The target is a DUF4926 domain-containing protein from Deinococcus.

Target sequence: MQRLTTLEDLNAGDTVTVGQQCRIPECRGRSGHLQYMYAAQPEFGTPAEFIVSVDGISRPLTRVEFDPA

Starting antibody Fv: VH: EVQLVQSGAEVKKPGSSVKVSCKASGGIFSNSVFSWVRQAPGQGLEWMGGIMLIYDTTNYAQKFQGRVTITADESTSTAYMELSSLRSEDTAVYYCARVNLRSYESHKPSPSWGQGTLVTVSS VL: NFMLTQPHSVSESPGKTVTISCTRSSGSVSKVYVYWYQQRPGSAPTTVIYRNSNRPSGVPDRFSGSIDSSSNSASLTISGLKTEDEADYYCQSYENGPVIHVFGGGTKLTVL

Modelled complex:
């Protein structure tokens, strides 16, 4: 992968708000939309990744870095 | 296709350090997880540690904590493993292995292996 | 902190089937992934099974992996044995927090 369209009760196309824990300061508090996701890979220690578009720029966020709208 | 080419064999004295390199070609280097695995003559495989480049995270087996340092250099697409305070029981073939996390648009977290680097520790 | 125990050696005739076990000493095998590697003499290991039961491209379908929760073990099964399958086989798994990997002791497969 697989680009997922559903993960942790979130769906591709959902509107999200980037939280204050986001590692990218200029995105904090901004609205974005969820494009697709990747499942966690526990054997490598990678968390689930949520590809969020903010102002047309797509970034991989972890679940704690944003909230559902 | 990803290829891993390791540095050449080394002969070291006890108490010294060795730094083995693992040059990756193919794929996006920063998407890599590198693992280092050693094999003493006639023995099995032993996991030493790994580095996950996306999150800049290292993990080491407890046995090697304090003696091993795993690093990477994106500009040269090379991962490194340095083992210090060498002893004769550190004589082994040292392998790097790589998983490319996002080359899995095909999603195959199958490690690729380097050819191995023999490190001999003798006085 | 855990161990993976494999038989030291197994042997079987060409055309037959062999199963190599990999028993986990602590923690549930069903809550993690198990990988299997083949190592021919003088060569680097290659992956034959990833994530319990998946074959990388180029690995024949006569190689299969499985998990048995009741015995807390993984198994590598090789059917239709060929002389080229003669190799050492290692299982590998992990524990979390932090992520630490462990290899099994290895199994020498002889094809007679």
């Amino acid at each position: 992968m697989q680009r997922l369209t559903t993960l942790e009760d979130l769906n591709a196309g959902d509107t999200v708000t980037v939280g204050q824990q986001c590692r990218i300061p200029e995105c904090r508090g901004r609205s974005g939309h969820l494009q697709y996701m990747y499942a966690a890979q526990p054997e490598f220690g990678t968390p689930a990744e949520f590809i969020v578009s903010v102002d047309g720029i797509s970034r991989p966020l972890t679940r704690v870095e944003f909230d559902p709208a | 296709e990803v290829q891993l080419v390791q540095s050449g064999a080394e002969v070291k004295k006890p108490g010294s350090s060795v730094k083995v390199s693992c040059k990756a070609s193919g794929g996006i280097f920063s998407n890599s997880v590198f693992s280092w695995v050693r094999q003493a003559p006639g023995q099995g495989l032993e996991w030493m540690g790994g580095i996950m480049l996306i999150y800049d995270t290292t993990n080491y087996a407890q046995k090697f904590q304090g003696r091993v340092t795993i690093t990477a250099d994106e500009s040269t697409s090379t991962a490194y493993m340095e083992l210090s305070s060498l002893r004769s029981e550190d004589t082994a073939v040292y392998y790097c292995a790589r998983v490319n996390l996002r080359s899995y648009e095909s999603h195959k977290p199958s490690p690729s292996w380097g050819q191995g680097t023999l490190v001999t520790v003798s006085s | 902190n855990f161990m993976l125990t494999q038989p030291h050696s197994v042997s079987e005739s060409p055309g037959k089937t062999v199963t190599i076990s990999c028993t986990r000493s602590s923690g549930s095998v069903s809550k993690v992934y198990v990988y299997w590697y083949q190592q021919r003499p003088g060569s680097a290991p290659t992956t034959v099974i990833y994530r319990n039961s998946n074959r990388p491209s180029g690995v024949p379908d006569r190689f299969s992996g499985s998990i048995d929760s009741s015995s807390n073990s993984a198994s590598l099964t090789i059917s239709g044995l060929k002389t080229e399958d003669e190799a050492d086989y290692y299982c590998q798994s992990y524990e979390n927090g932090p992520v630490i990997h462990v290899f099994g002791g290895g199994t020498k497969l002889t094809v007679l």

Every structure here is a model of the antibody with its target, and every binding outcome is a prediction drawn from those models rather than a measurement.

## Trial 1: Tyrosine at H:102

Changing R to Y at position H:102 is computed to be unfavorable. (H: and L: mark the antibody's heavy and light chains, each numbered sequentially; target residues have no prefix.) In the starting design, this CDR-H3 arginine forms a salt bridge with the target's E49. Tyrosine has no positive charge to offer that glutamate, and the variant cannot be placed on the target with confidence. The starting design remains the current lead.

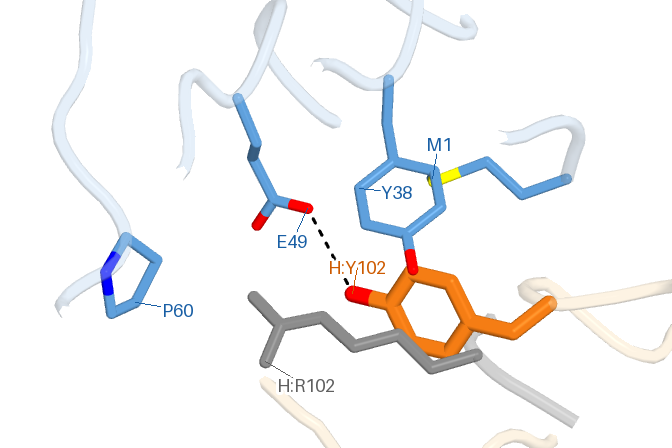
R to Y at position H:102, with the old side chain in gray, the new one in orange, and target residues M1, Y38, E49 and P60 in blue. Only one of the repeated predictions is pictured each time, with dashes for its possible hydrogen bonds; the description keeps to bonds found in a majority of the models.

## Trial 2: Asparagine at H:102

With R to N at position H:102, the antibody is less likely to bind, by the model. Asparagine is polar but short and neutral, so it cannot reproduce the salt bridge to E49. Again the pose is too uncertain to read new contacts from.

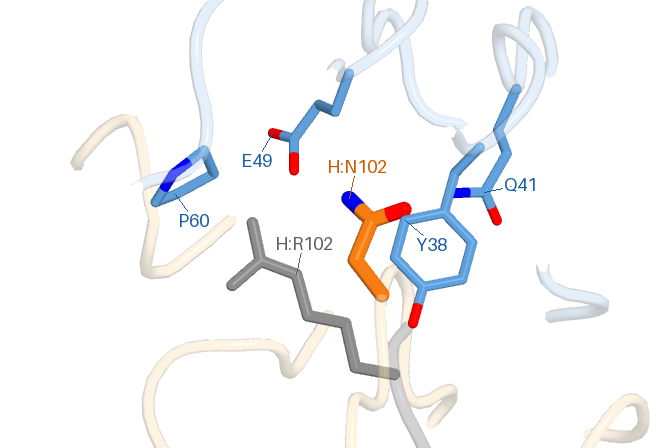
R to N at position H:102, with target residues Y38, Q41, E49 and P60.

## Trial 3: Aspartate at H:102

The mutation R to D at position H:102 is also computed to be unfavorable. It reverses the charge that pairs with E49, plausibly turning attraction into repulsion, although no reliable pose emerges to show this. H:R102 stays.

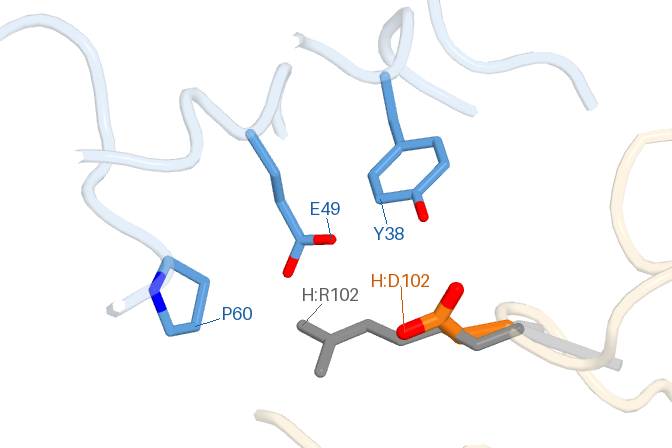
R to D at position H:102, with the variant laid onto the earlier design's pose beside target residues Y38, E49 and P60.

## Trial 4: Tyrosine at L:96

Swapping N to Y at position L:96 is computed to be neutral. This CDR-L3 asparagine only grazes the target's P42, and the larger tyrosine finds no lasting contact. Elsewhere, H:Y55 gains packing against E49, to no clear benefit. The current lead is unchanged.

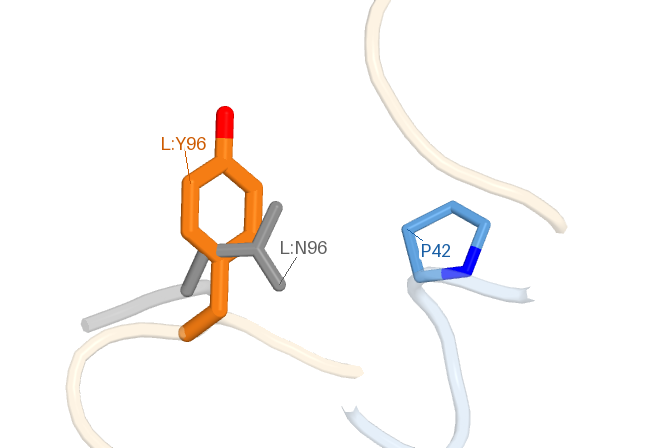
N to Y at position L:96, with target residue P42.

## Trial 5: Tryptophan at H:55

By the model, Y to W at position H:55 leaves the antibody about as likely to bind. The CDR-H2 tyrosine rests against T46 and P47 and hydrogen bonds to E49. Tryptophan gives up that bond and the P47 contact, lying against T46 and E49 instead. Its broader ring may make up for what is lost, but the current lead keeps tyrosine.

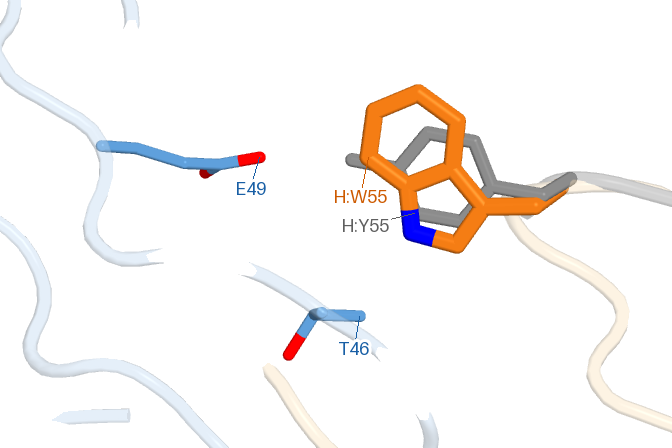
Y to W at position H:55, with the old binder laid onto the new pose beside target residues T46 and E49.

## Trial 6: Phenylalanine at H:99

Going from V to F at position H:99 makes little computed difference. Both side chains sit against the target's F44 from CDR-H3. Valine seems to supply enough hydrophobic surface at this spot already, and it is retained.

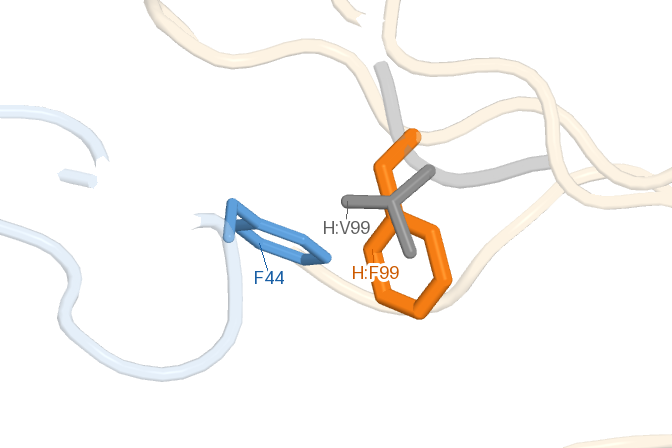
V to F at position H:99, with target residue F44.

## Trial 7: Lysine at L:101

The model finds H to K at position L:101 neither favorable nor unfavorable. The CDR-L3 histidine lies against E43 and hydrogen bonds to its backbone, while lysine leans on F44. One might expect lysine to form a salt bridge with E43, but none appears. The exchange of contacts looks roughly even, and histidine stays.

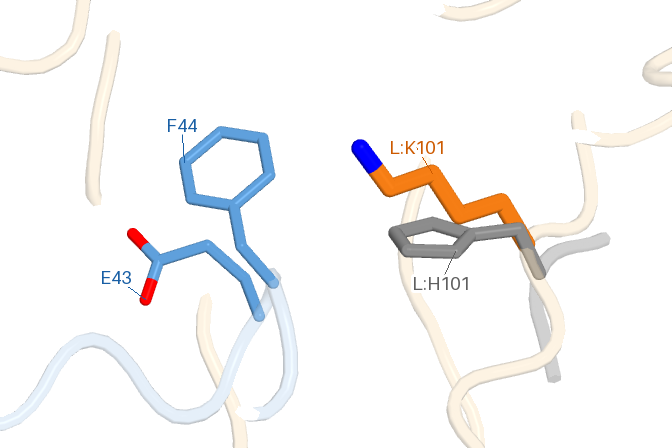
H to K at position L:101, with target residues E43 and F44.

## Trial 8: Tyrosine at H:33

Changing V to Y at position H:33 is computed to be favorable, and the variant becomes the current lead. This CDR-H1 residue contacts F44 both before and after, so the gain may come from an aromatic ring covering the target's phenylalanine better than a small valine can. H:Y55 also shifts its packing from T46 to E49. A ring at H:99 brings no such gain, which suggests that it matters where around F44 the bulk is added.

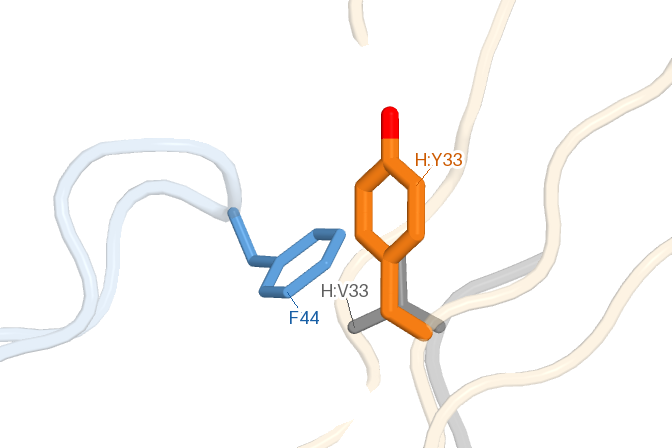
V to Y at position H:33, with target residue F44.

## Trial 9: Threonine at L:96

With N to T at position L:96, the design is about as likely to bind as the current lead, by the model. Threonine brushes P42 just as asparagine does, so this swap of small polar residues changes little and is not kept.

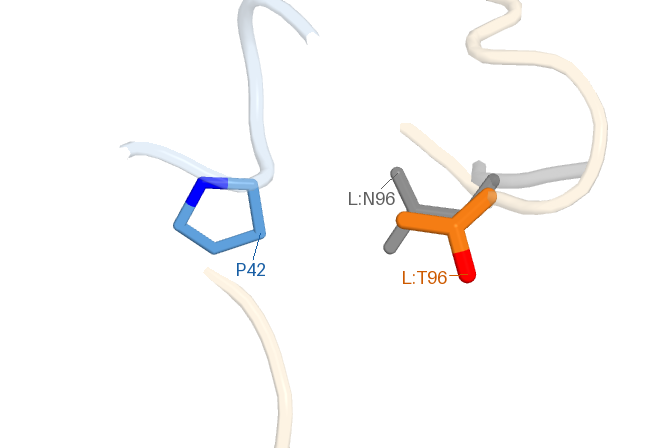
N to T at position L:96, with target residue P42.

## Trial 10: Asparagine at H:52

The mutation M to N at position H:52 is computed to be strongly favorable. It joins H:Y33 in the current lead.

Methionine at this CDR-H2 position simply rests against T46. Asparagine hydrogen bonds to T46 and to the backbone of F44. Loops often leave backbone groups without partners, and a short amide that can both donate and accept hydrogen bonds suits them well. That polar fit probably explains much of the gain.

Other contacts adjust too. H:Y55 regains its packing against T46, H:H107 forms a backbone-to-backbone hydrogen bond with M1, and H:R102 loses a packing contact with Y38.

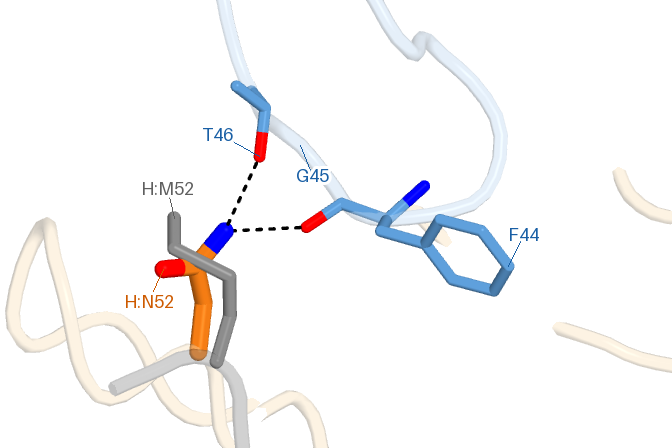
M to N at position H:52, with target residues F44, G45 and T46.

## Trial 11: Tryptophan at H:55 again

Made on the current lead, Y to W at position H:55 is computed to be unfavorable. Tyrosine now lies against T46, P47 and T62 while hydrogen bonding to E49. Tryptophan keeps that packing and extends it to R23 and E49, but the hydrogen bond goes, as does the contact between H:R102 and P60. Here the extra surface apparently fails to cover the losses, so tyrosine stays. The same mutation is neutral in trial 5, a reminder that an outcome depends on the surrounding design.

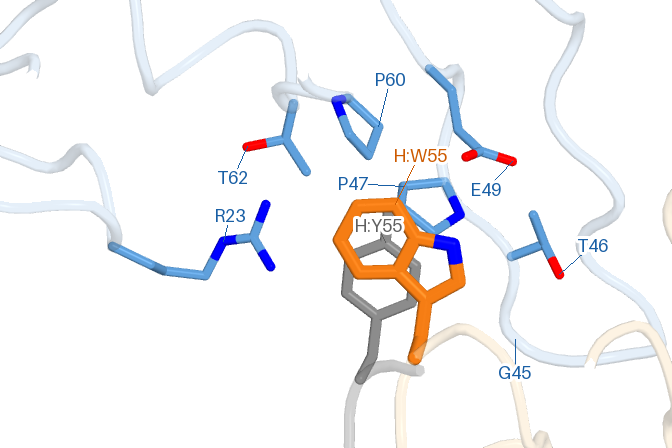
Y to W at position H:55, with target residues including R23, T46, P47, E49, P60 and T62.

## Trial 12: Glycine at H:52

By the model, N to G at position H:52 makes binding less likely. With no side chain, glycine loses the hydrogen bonds to T46 and the F44 backbone and has no stable hold on the target. The bond between H:H107 and M1 disappears as well. This supports the idea that asparagine contributes through its amide, beyond being smaller than methionine, and it is kept.

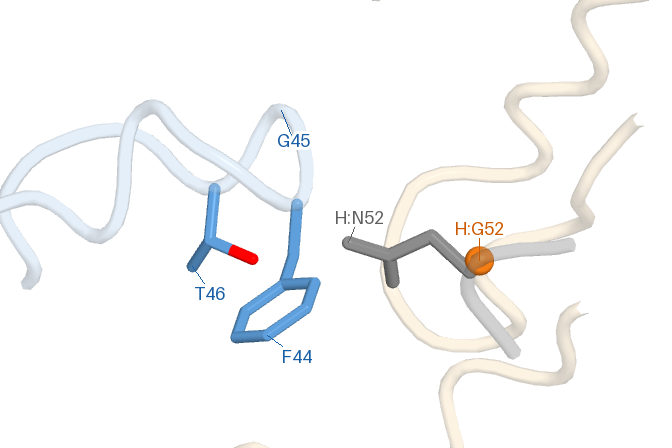
N to G at position H:52, with target residues F44, G45 and T46.

## Trial 13: Serine at L:96

Switching N to S at position L:96 is computed to be neutral, and the current lead stands. Serine, like asparagine, only skims P42, and added packing between H:H107 and M1 makes no clear difference. With tyrosine, threonine and serine all tolerated, L:96 looks peripheral.

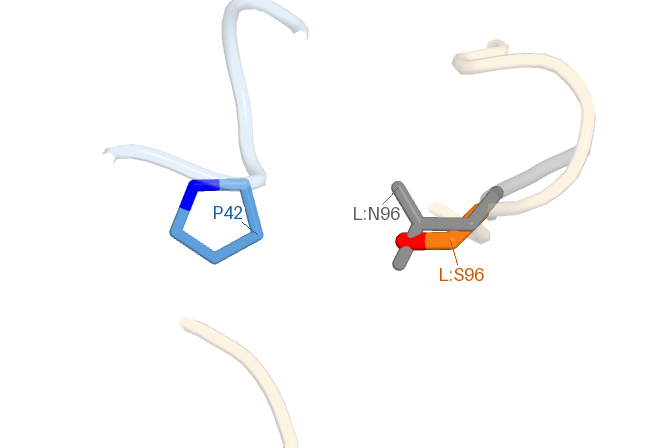
N to S at position L:96, with target residue P42.

## Trial 14: Tyrosine at H:101

With L to Y at position H:101, the antibody is far less likely to bind, by the model. The CDR-H3 leucine presses against F44, and its backbone hydrogen bonds to Q41. Tyrosine looks well connected, contacting Q41, F44 and T46 and hydrogen bonding to T46. However, the backbone bond to Q41 is gone, along with the bond between H:H107 and M1. The bulky ring may push CDR-H3 out of position, though the contacts alone do not account for so large a drop. Leucine stays.

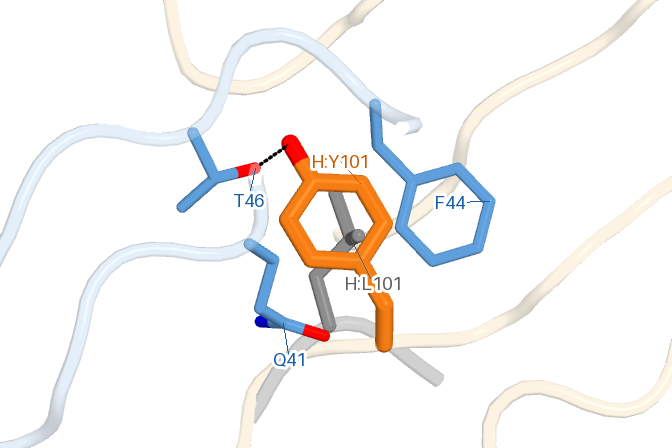
L to Y at position H:101, with target residues Q41, F44 and T46.

## Trial 15: Leucine at H:54

Changing I to L at position H:54 is computed to be unfavorable and is not carried forward. The CDR-H2 isoleucine makes only glancing contact with R23 and E49, and leucine only with E49. Such faint contacts do not explain the result.

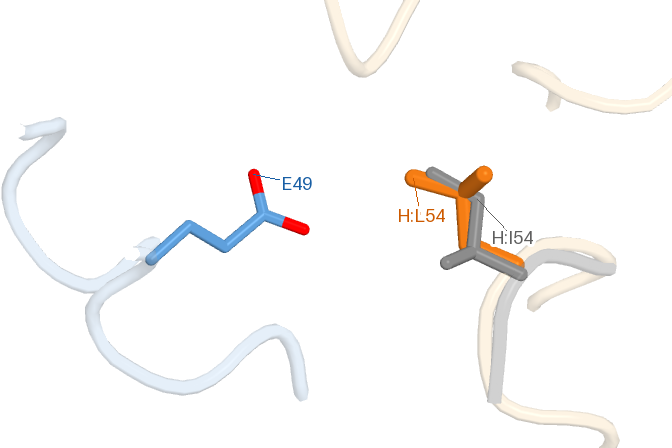
I to L at position H:54, with target residue E49.

## Trial 16: Lysine at H:102

The model finds binding less likely after R to K at position H:102. Arginine forms the salt bridge with E49 and rests against P60. Lysine keeps the positive charge yet makes no persistent target contact, and H:H107 loses its bond to M1. Charge alone seems insufficient: the site probably needs the reach and flat guanidinium group of arginine, which the current lead retains.

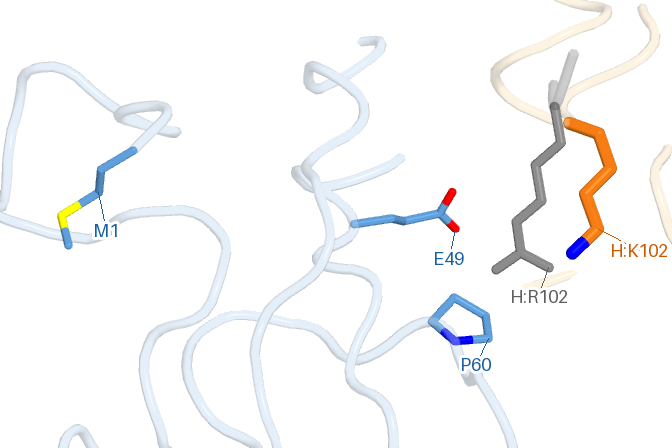
R to K at position H:102, with target residues M1, E49 and P60.

## Trial 17: Asparagine at H:104

The mutation Y to N at position H:104 is computed to be unfavorable. In the current lead, this CDR-H3 tyrosine lies against the target's R3, and aromatic rings are good partners for arginine. Asparagine loses that contact and merely grazes Y36 and Y38, while the bond between H:H107 and M1 is lost again. The ring may help steady this stretch of the loop, and it stays.

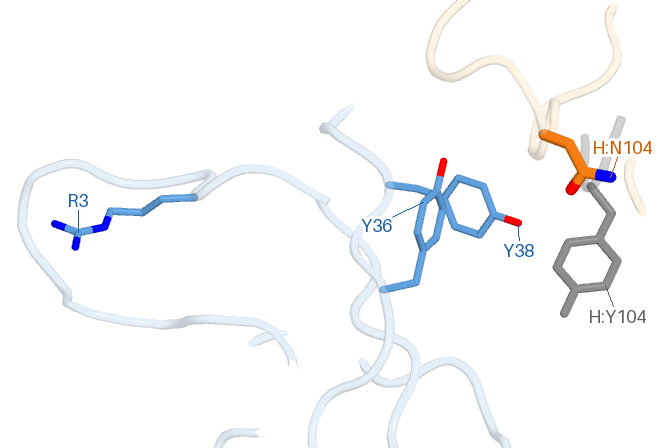
Y to N at position H:104, with target residues R3, Y36 and Y38.

## Trial 18: Alanine at H:55

By the model, Y to A at position H:55 leaves the design less likely to bind. The packing against T46, P47 and T62 and the hydrogen bond to E49 give way to light contact with G45 and P47, and H:H107 loses its bond to M1. New packing appears elsewhere, with H:I54 against T46, H:L101 against Q41 and H:R102 against Y38, but it apparently cannot replace the tyrosine. The current lead is unchanged.

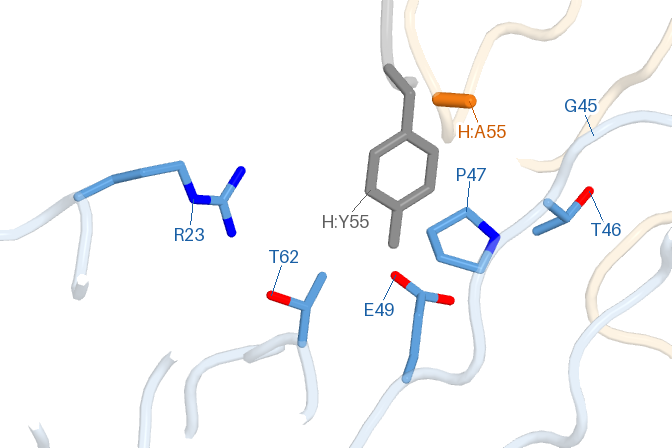
Y to A at position H:55, with target residues R23, G45, T46, P47, E49 and T62.

## What the predictions favor

The best design overall is the one from trial 10, carrying V to Y at position H:33 and M to N at position H:52. By the model, it is far more likely to bind than the starting design, although confidence in its predicted interface is moderate.

Final sequence: VH: EVQLVQSGAEVKKPGSSVKVSCKASGGIFSNSYFSWVRQAPGQGLEWMGGINLIYDTTNYAQKFQGRVTITADESTSTAYMELSSLRSEDTAVYYCARVNLRSYESHKPSPSWGQGTLVTVSS VL: NFMLTQPHSVSESPGKTVTISCTRSSGSVSKVYVYWYQQRPGSAPTTVIYRNSNRPSGVPDRFSGSIDSSSNSASLTISGLKTEDEADYYCQSYENGPVIHVFGGGTKLTVL

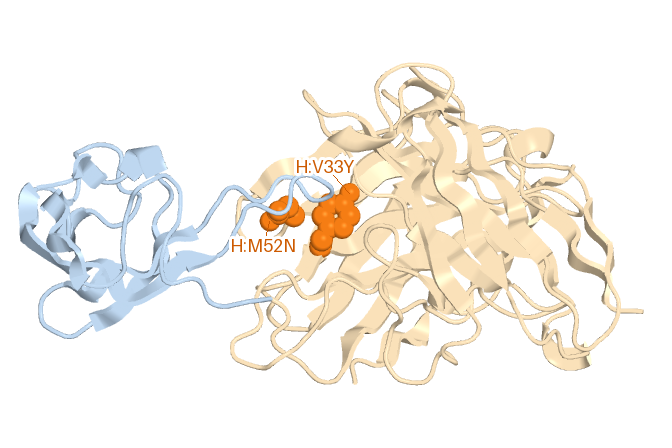
The whole final complex, with the target in pale blue, the binder in pale orange, and the side chains that differ from the start as orange spheres.

The predictions favor a binder that wraps the target loop from Q41 to P47. Around F44, they favor hydrophobic and aromatic surface from H:Y33, H:V99, H:L101 and H:P109, with phenylalanine also tolerated at H:99. Right beside it, they favor asparagine at H:52 to hydrogen bond with T46 and the F44 backbone.

The light chain holds P42 and E43 through the rings of L:Y33, L:Y35 and L:Y94, with a salt bridge from L:R51 to E43, though these residues are not varied here. L:101 accepts histidine or lysine, and L:96 is indifferent to the substitutions tried.

At E49, the preferred partners are arginine at H:102 for the salt bridge and tyrosine at H:55, which combines a hydrogen bond with packing along the neighboring loop. Near the target's N-terminus, the models favor the ring of H:Y104 against R3, and the backbone bond from H:H107 to M1 is missing in several of the poorer variants.

The predictions argue against replacing H:R102, even with lysine, against cutting back the side chains of H:N52, H:Y55 or H:Y104, and against leucine at H:54. They also discourage tryptophan at H:55 in the final design and, especially, tyrosine at H:101. Both touch more of the target, yet both give up existing hydrogen bonds and are computed to be unfavorable.